User: What is the target, and where does the binder sit on it?

Target sequence: MGTDQIDLVAIITPKKGQTERFLSLFAACAAHAEKSEPGTLRYRIHRGKRDETSGAEELVVCETYENAAALQTHLAGAHVKAMVGEIEAGTLTENVKVIHVTPGAGYERARF

Starting binder: MSRRERRRRAARFIRRGIRRVKRARRRGRRAARRLARRLEAMLKGDAEAAVMLFGPSLFSLAAEGRITIEELEALLRTLAR

Predicted structure:
Amino acid sequence: MGTDQIDLVAIITPKKGQTERFLSLFAACAAHAEKSEPGTLRYRIHRGKRDETSGAEELVVCETYENAAALQTHLAGAHVKAMVGEIEAGTLTENVKVIHVTPGAGYERARF
Amino acid sequence: MSRRERRRRAARFIRRGIRRVKRARRRGRRAARRLARRLEAMLKGDAEAAVMLFGPSLFSLAAEGRITIEELEALLRTLAR
Repeated sequence: MGTDQIDLVAIITPKKGQTERFLSLFAACAAHAEKSEPGTLRYRIHRGKRDETSGAEELVVCETYENAAALQTHLAGAHVKAMVGEIEAGTLTENVKVIHVTPGAGYERARF
Repeated sequence: MSRRERRRRAARFIRRGIRRVKRARRRGRRAARRLARRLEAMLKGDAEAAVMLFGPSLFSLAAEGRITIEELEALLRTLAR
């Protein structure tokens, strides 16, 4: 089993009017992960600024898993399957892209 | 899109992803080929969307050696139910 942490970034374009529903479904996944998935080390969603010209909205999710087993546990979860099911139905999102990422450059300051 | 068309699309996607993994790794080429055959036999429709959604990142992880071929299989099977 792999030992390296896994970082994923998801970029979501919600369908018009569906941003709050996406956030609600994501929040259910996050609540379960916070309570019951100790290997899901980071699970956050960010709302992108609207382009004043287009009005388009993008959501950016940052996920960190302790290892492949933690990612497997997360993907098997009922809340994740429900959200993926709505994505598959085509009613929630225009586009979703999930990217494995590794550090390129830069820093993060400790706040505490 | 029909069920048959979705299955063919998923199969092509899996073959392409596995080929990327094989090109990137010196070890495990035979295991990766066996995985492709097993996944094609296993994918029977509704799992296609989840595999298409997460597959690129999982194939990237495997190609970079961040997960093993066995771990890649477990993750893809989890997506496929």

Reply: The target is an ABM domain-containing protein from the fungal order Glomerellales. Its site combines helix residues, including Leu71, Gln72, Leu75 and Val84, with strand residues, including Ile6, Val98 and His100. The 81-residue minibinder covers this largely nonpolar surface with its third and fourth helices. Every structure and outcome here is computed, and none is measured.

User: Is binding gained or reduced with p.Met42Arg + p.Leu75Ala in the binder?

Reply: Sharply reduced, the prediction says, so the starting design stays. Binder Met42, in helix 2, has no stable target contact, while binder Leu75, in helix 4, rests against target Leu71 and Gln72. The variant cannot be placed reliably. Shortening the leucine plausibly removes needed packing, but this trial does not separate the substitutions.

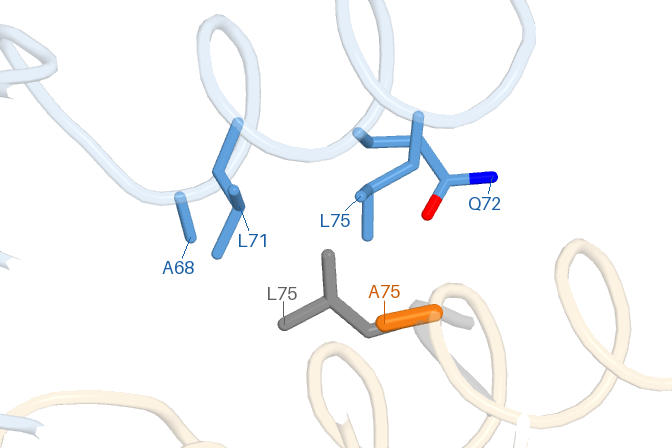
Binder p.Leu75Ala, with the old side chain gray, the new one orange, and target Ala68, Leu71, Gln72 and Leu75 blue. Dashes in these pictures mark polar contacts in a single prediction; the description keeps to bonds found in a majority of the models.

User: Give me a call on p.Leu58Ile: keep, cut, or indifferent?

Reply: Keep; predicted binding improves, making this the best design so far. This helix 3 residue trades a faint contact with target Leu71 for one with target Leu75. Binder Asp46 also stops crowding the like-charged target Glu88. A subtle repositioning may be responsible.

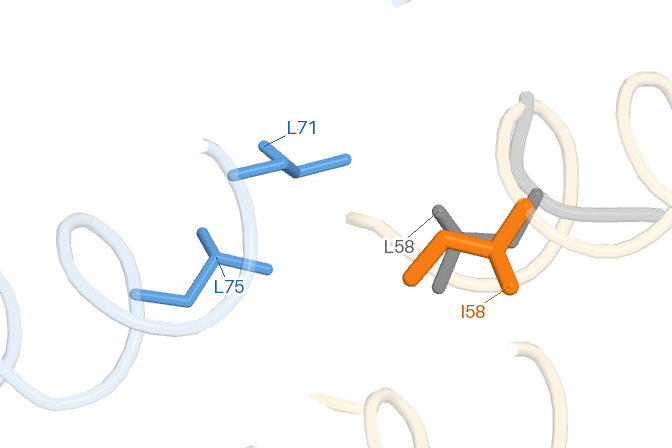
Binder p.Leu58Ile beside target Leu71 and Leu75.

User: Does p.Arg66Gln + p.Leu75Tyr retain less affinity than the best design so far?

Reply: Yes, it is predicted to retain far less, and both are dropped. Binder Arg66, in a loop, hydrogen-bonds to the backbone of target Gln5, and binder Leu75 meets target Leu71 and Gln72. No convincing complex emerges for the variant. Glutamine may be too short, tyrosine too bulky, or both.

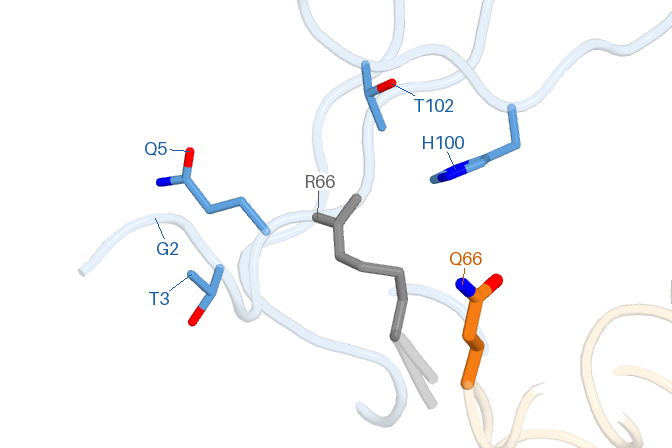
Binder p.Arg66Gln, overlaid on the earlier pose, near target Thr3, Gln5, His100 and Thr102.

User: Is binding diminished with p.Thr78Trp?

Reply: Yes, greatly diminished in the model, so threonine stays. In helix 4, it hydrogen-bonds to target Gln72, nestles against target Gln72, Leu75 and Ala76, and makes a backbone hydrogen bond with target Lys81. Tryptophan leaves the binder's placement uncertain, probably because its large ring does not fit.

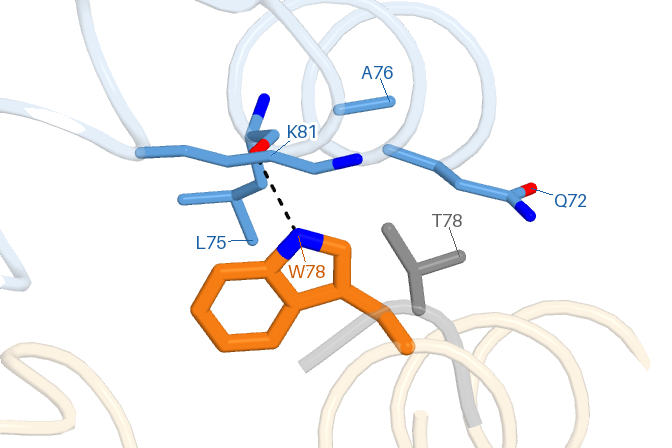
Binder p.Thr78Trp among target Gln72, Leu75, Ala76 and Lys81.

User: Does p.Ser60Tyr outperform the best design so far at binding?

Reply: No, it is predicted to underperform badly and is discarded. Binder Ser60, in helix 3, only grazes target His100. Tyrosine lies against that histidine, but binder Ser57 loses contact with target Val98. The added bulk may push the helix away from the strand.

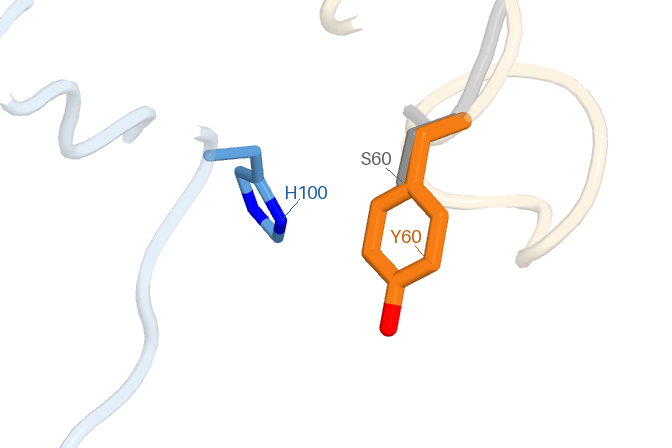
Binder p.Ser60Tyr next to target His100.

User: Is binding gained or reduced with p.Leu79Phe?

Reply: Predicted binding is much reduced, so leucine remains. Binder Leu79, in helix 4, touches target Leu75, whereas the variant has no dependable bound arrangement. Both side chains are hydrophobic, which suggests that the problem is the ring's size or shape.

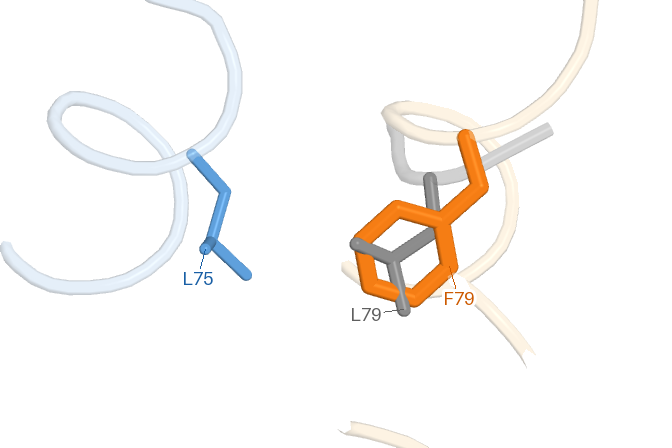
Binder p.Leu79Phe beside target Leu75.

User: What is the call on p.Glu64Pro: keep, cut, or indifferent?

Reply: Cut; computed binding worsens severely. Binder Glu64 merely brushes target His100 and Thr102, yet with proline the complex cannot be modelled with confidence. Proline lacks the backbone hydrogen that helices use for bonding, so it may distort helix 3.

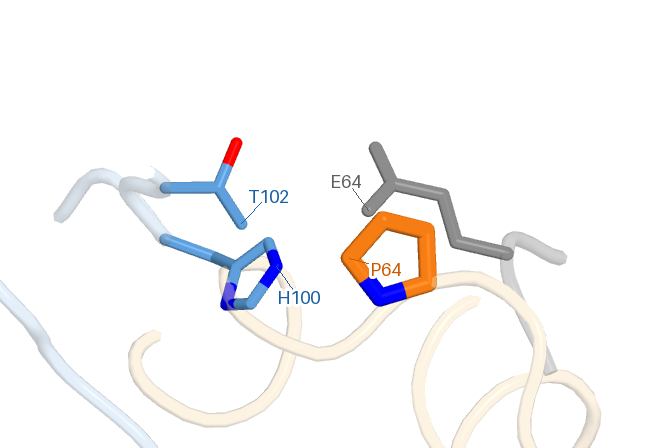
Binder p.Glu64Pro, overlaid on the earlier pose, near target His100 and Thr102.

User: Does p.Thr78Val retain less affinity than the best design so far?

Reply: Yes, it is expected to retain less, and it is set aside. Valine preserves the packing and the backbone bond with target Lys81, but has no hydroxyl to bond with target Gln72. Binder Leu53 also shifts from target Val98 toward Val84 and Ile87. Together with the tryptophan result, this suggests that position 78 needs both compactness and a polar group.

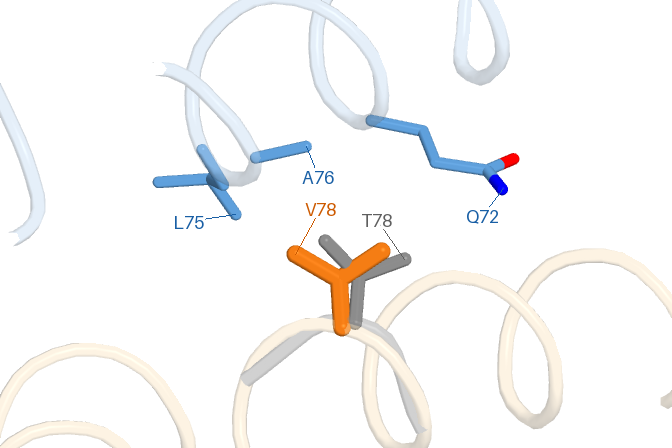
Binder p.Thr78Val with target Gln72, Leu75 and Ala76.

User: Is binding diminished with p.Leu53Ile?

Reply: No; it is predicted to be enhanced, and the substitution joins p.Leu58Ile in the best design so far. Leucine at this helix 3 position contacts target Val96 and Val98 on the strand, while isoleucine meets target Ile87 on a helix. Branching closer to the backbone may suit this hydrophobic patch better.

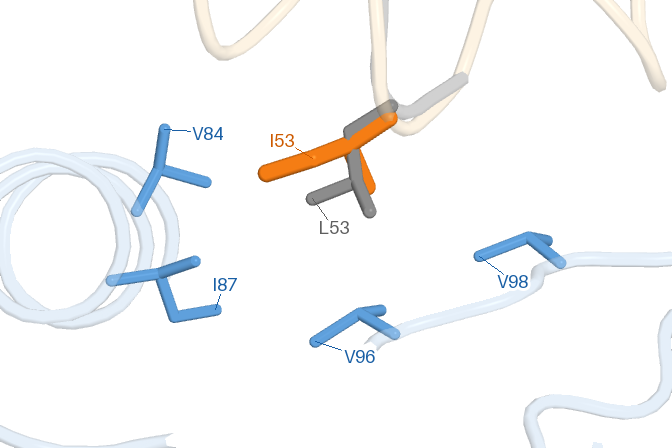
Binder p.Leu53Ile among target Val84, Ile87, Val96 and Val98.

User: Does p.Ile53Glu + p.Leu75Val outperform the best design so far?

Reply: No, its modelled binding falls far short, so neither is kept. Binder Ile53 lies against target Ile87, and binder Leu75 against target Leu71 and Gln72, but the variant finds no trustworthy position. Burying a charge among nonpolar residues is costly, and valine has less reach than leucine. Either could explain the loss.

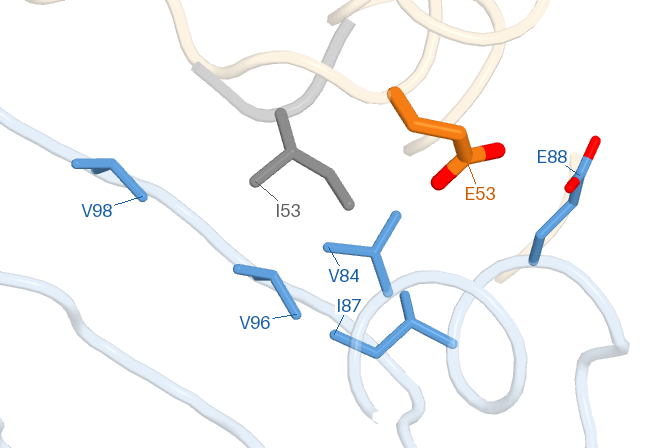
Binder p.Ile53Glu, overlaid on the earlier pose, with target Val84, Ile87, Glu88, Val96 and Val98.

User: Is binding gained or reduced with p.Ser57Ala + p.Leu61Ile?

Reply: Gained, by prediction, and both helix 3 substitutions carry forward. Alanine keeps serine's contacts with target Val98 and His100, though not Ile99. Isoleucine, like leucine, meets target Ile6 and His100. Binder Arg66 and Thr78 lose hydrogen bonds with target His100 and Lys81, respectively, and binder Leu79 leaves target Leu75, so the contacts do not explain the gain. Alanine's preference for helices may help, but neither substitution is tested alone.

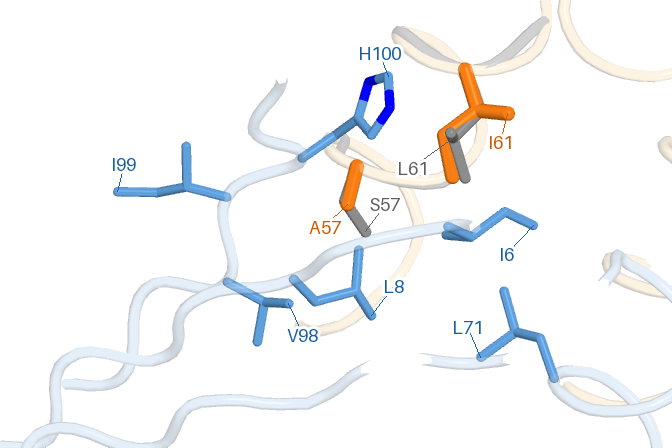
Binder p.Ser57Ala + p.Leu61Ile with target Ile6, Leu8, Leu71, Val98, Ile99 and His100.

User: Keep, cut, or indifferent on p.Ser60Glu?

Reply: Cut; predicted binding worsens. In the best design so far, binder Ser60 now hydrogen-bonds to target His100. Glutamate only skims that residue, although binder Leu79 regains contact with target Leu75. Like tyrosine, glutamate may be too long for a spacing that suits serine.

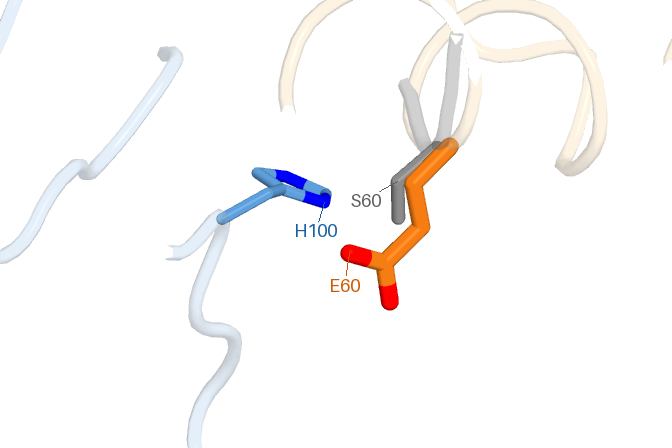
Binder p.Ser60Glu next to target His100.

User: Does p.Phe54Trp retain less affinity than the best design so far?

Reply: Yes, its computed affinity is lower, so phenylalanine stays. From helix 3, binder Phe54 bridges target Leu75, Val84 and Val98. Tryptophan keeps the other partners but loses Val84, suggesting that its larger ring fits this hollow less well.

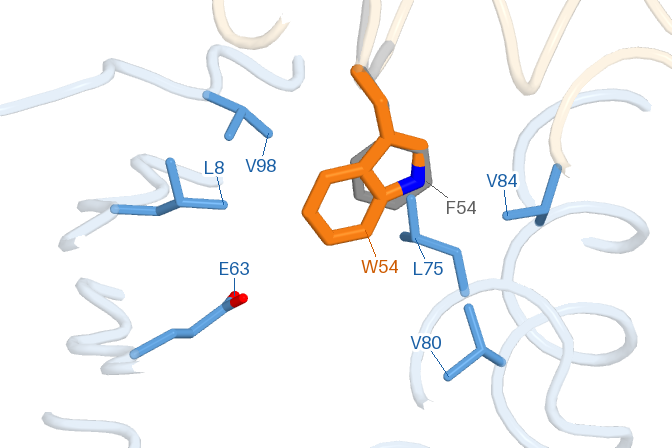
Binder p.Phe54Trp among target Leu8, Glu63, Leu75, Val80, Val84 and Val98.

User: Is binding diminished with p.Asp46Ile?

Reply: Yes, heavily diminished in the prediction, and aspartate is retained. Binder Asp46, in helix 3, has only marginal contact with target Glu88, and isoleucine has no consistent target partner. These contacts do not account for so large an effect.

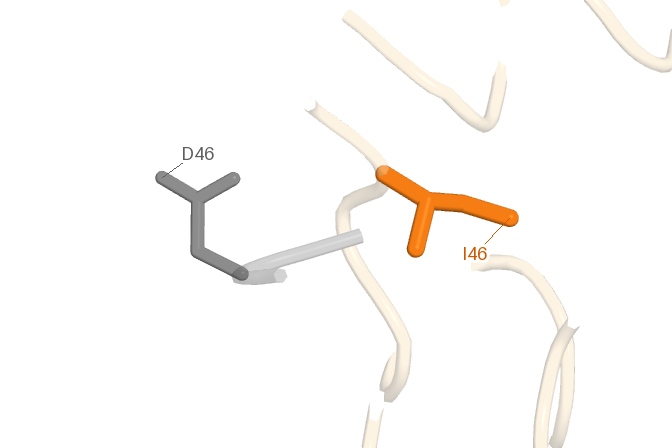
Binder p.Asp46Ile, with the old binder overlaid on the new pose and no target residue near enough to draw.

User: Does p.Ala74Arg outperform the best design so far at binding?

Reply: No, they are predicted to perform about alike, so alanine stays. Binder Ala74, in helix 4, hardly reaches target Gln72, while arginine lies against it. The cost of restraining a flexible side chain may offset that added contact.

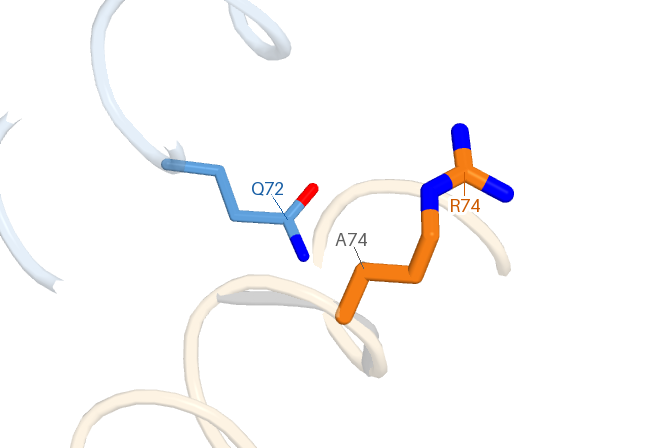
Binder p.Ala74Arg beside target Gln72.

User: Is binding gained or reduced with p.Glu48Pro?

Reply: Reduced in the model, so it is not adopted. Neither residue at binder position 48 holds a target contact, and restored packing between binder Leu79 and target Leu75 does not prevent the decline. Proline probably disturbs helix 3.

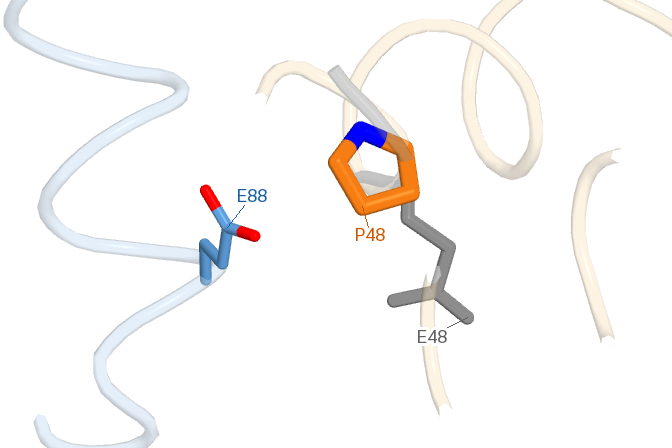
Binder p.Glu48Pro with target Glu88.

User: Which design is best overall?

Reply: The one carrying p.Leu53Ile + p.Ser57Ala + p.Leu58Ile + p.Leu61Ile. It is predicted to bind far better than the starting design, with a confidently modelled interface.

Final binder: MSRRERRRRAARFIRRGIRRVKRARRRGRRAARRLARRLEAMLKGDAEAAVMIFGPAIFSIAAEGRITIEELEALLRTLAR

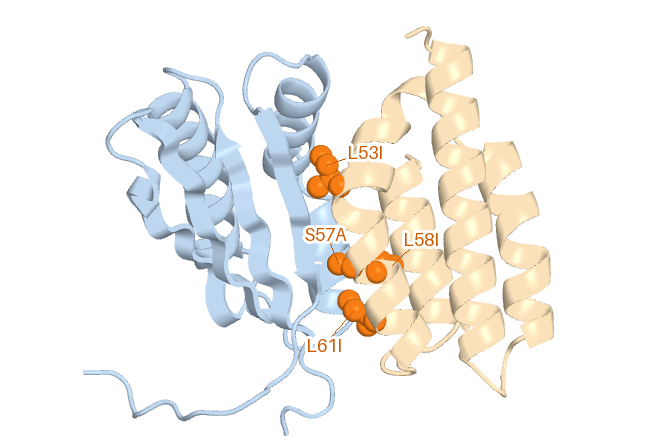
The whole final complex, with the target pale blue, the binder pale orange, and side chains that differ from the start as orange spheres.

User: What does this target want from a binder?

Reply: The predictions favor closely fitted hydrophobic side chains with a few polar anchors. On binder helix 3, that means Ile53 against target Val84 and Ile87, Phe54 among target Leu75, Val84 and Val98, and isoleucine at 58. Small Ala57 and branched Ile61 are favored as a pair beside target His100. On helix 4, binder Leu75 covers target Leu71 and Gln72, although it is only ever replaced alongside another substitution.

The anchors are binder Ser60, Arg66 and Thr78, which hydrogen-bond to target His100, the Gln5 backbone and Gln72, respectively. Binder Ala49 and Glu71 add untested contacts with target Glu88 and Ala68.

The predictions disfavor bulkier aromatics at binder positions 54, 60, 78 and 79, giving up the small hydroxyl side chains at 60 and 78, proline at 48 or 64, and possibly charge at 53. They also favor keeping Asp46 over isoleucine, a reminder that a residue with little target contact is not necessarily free to change.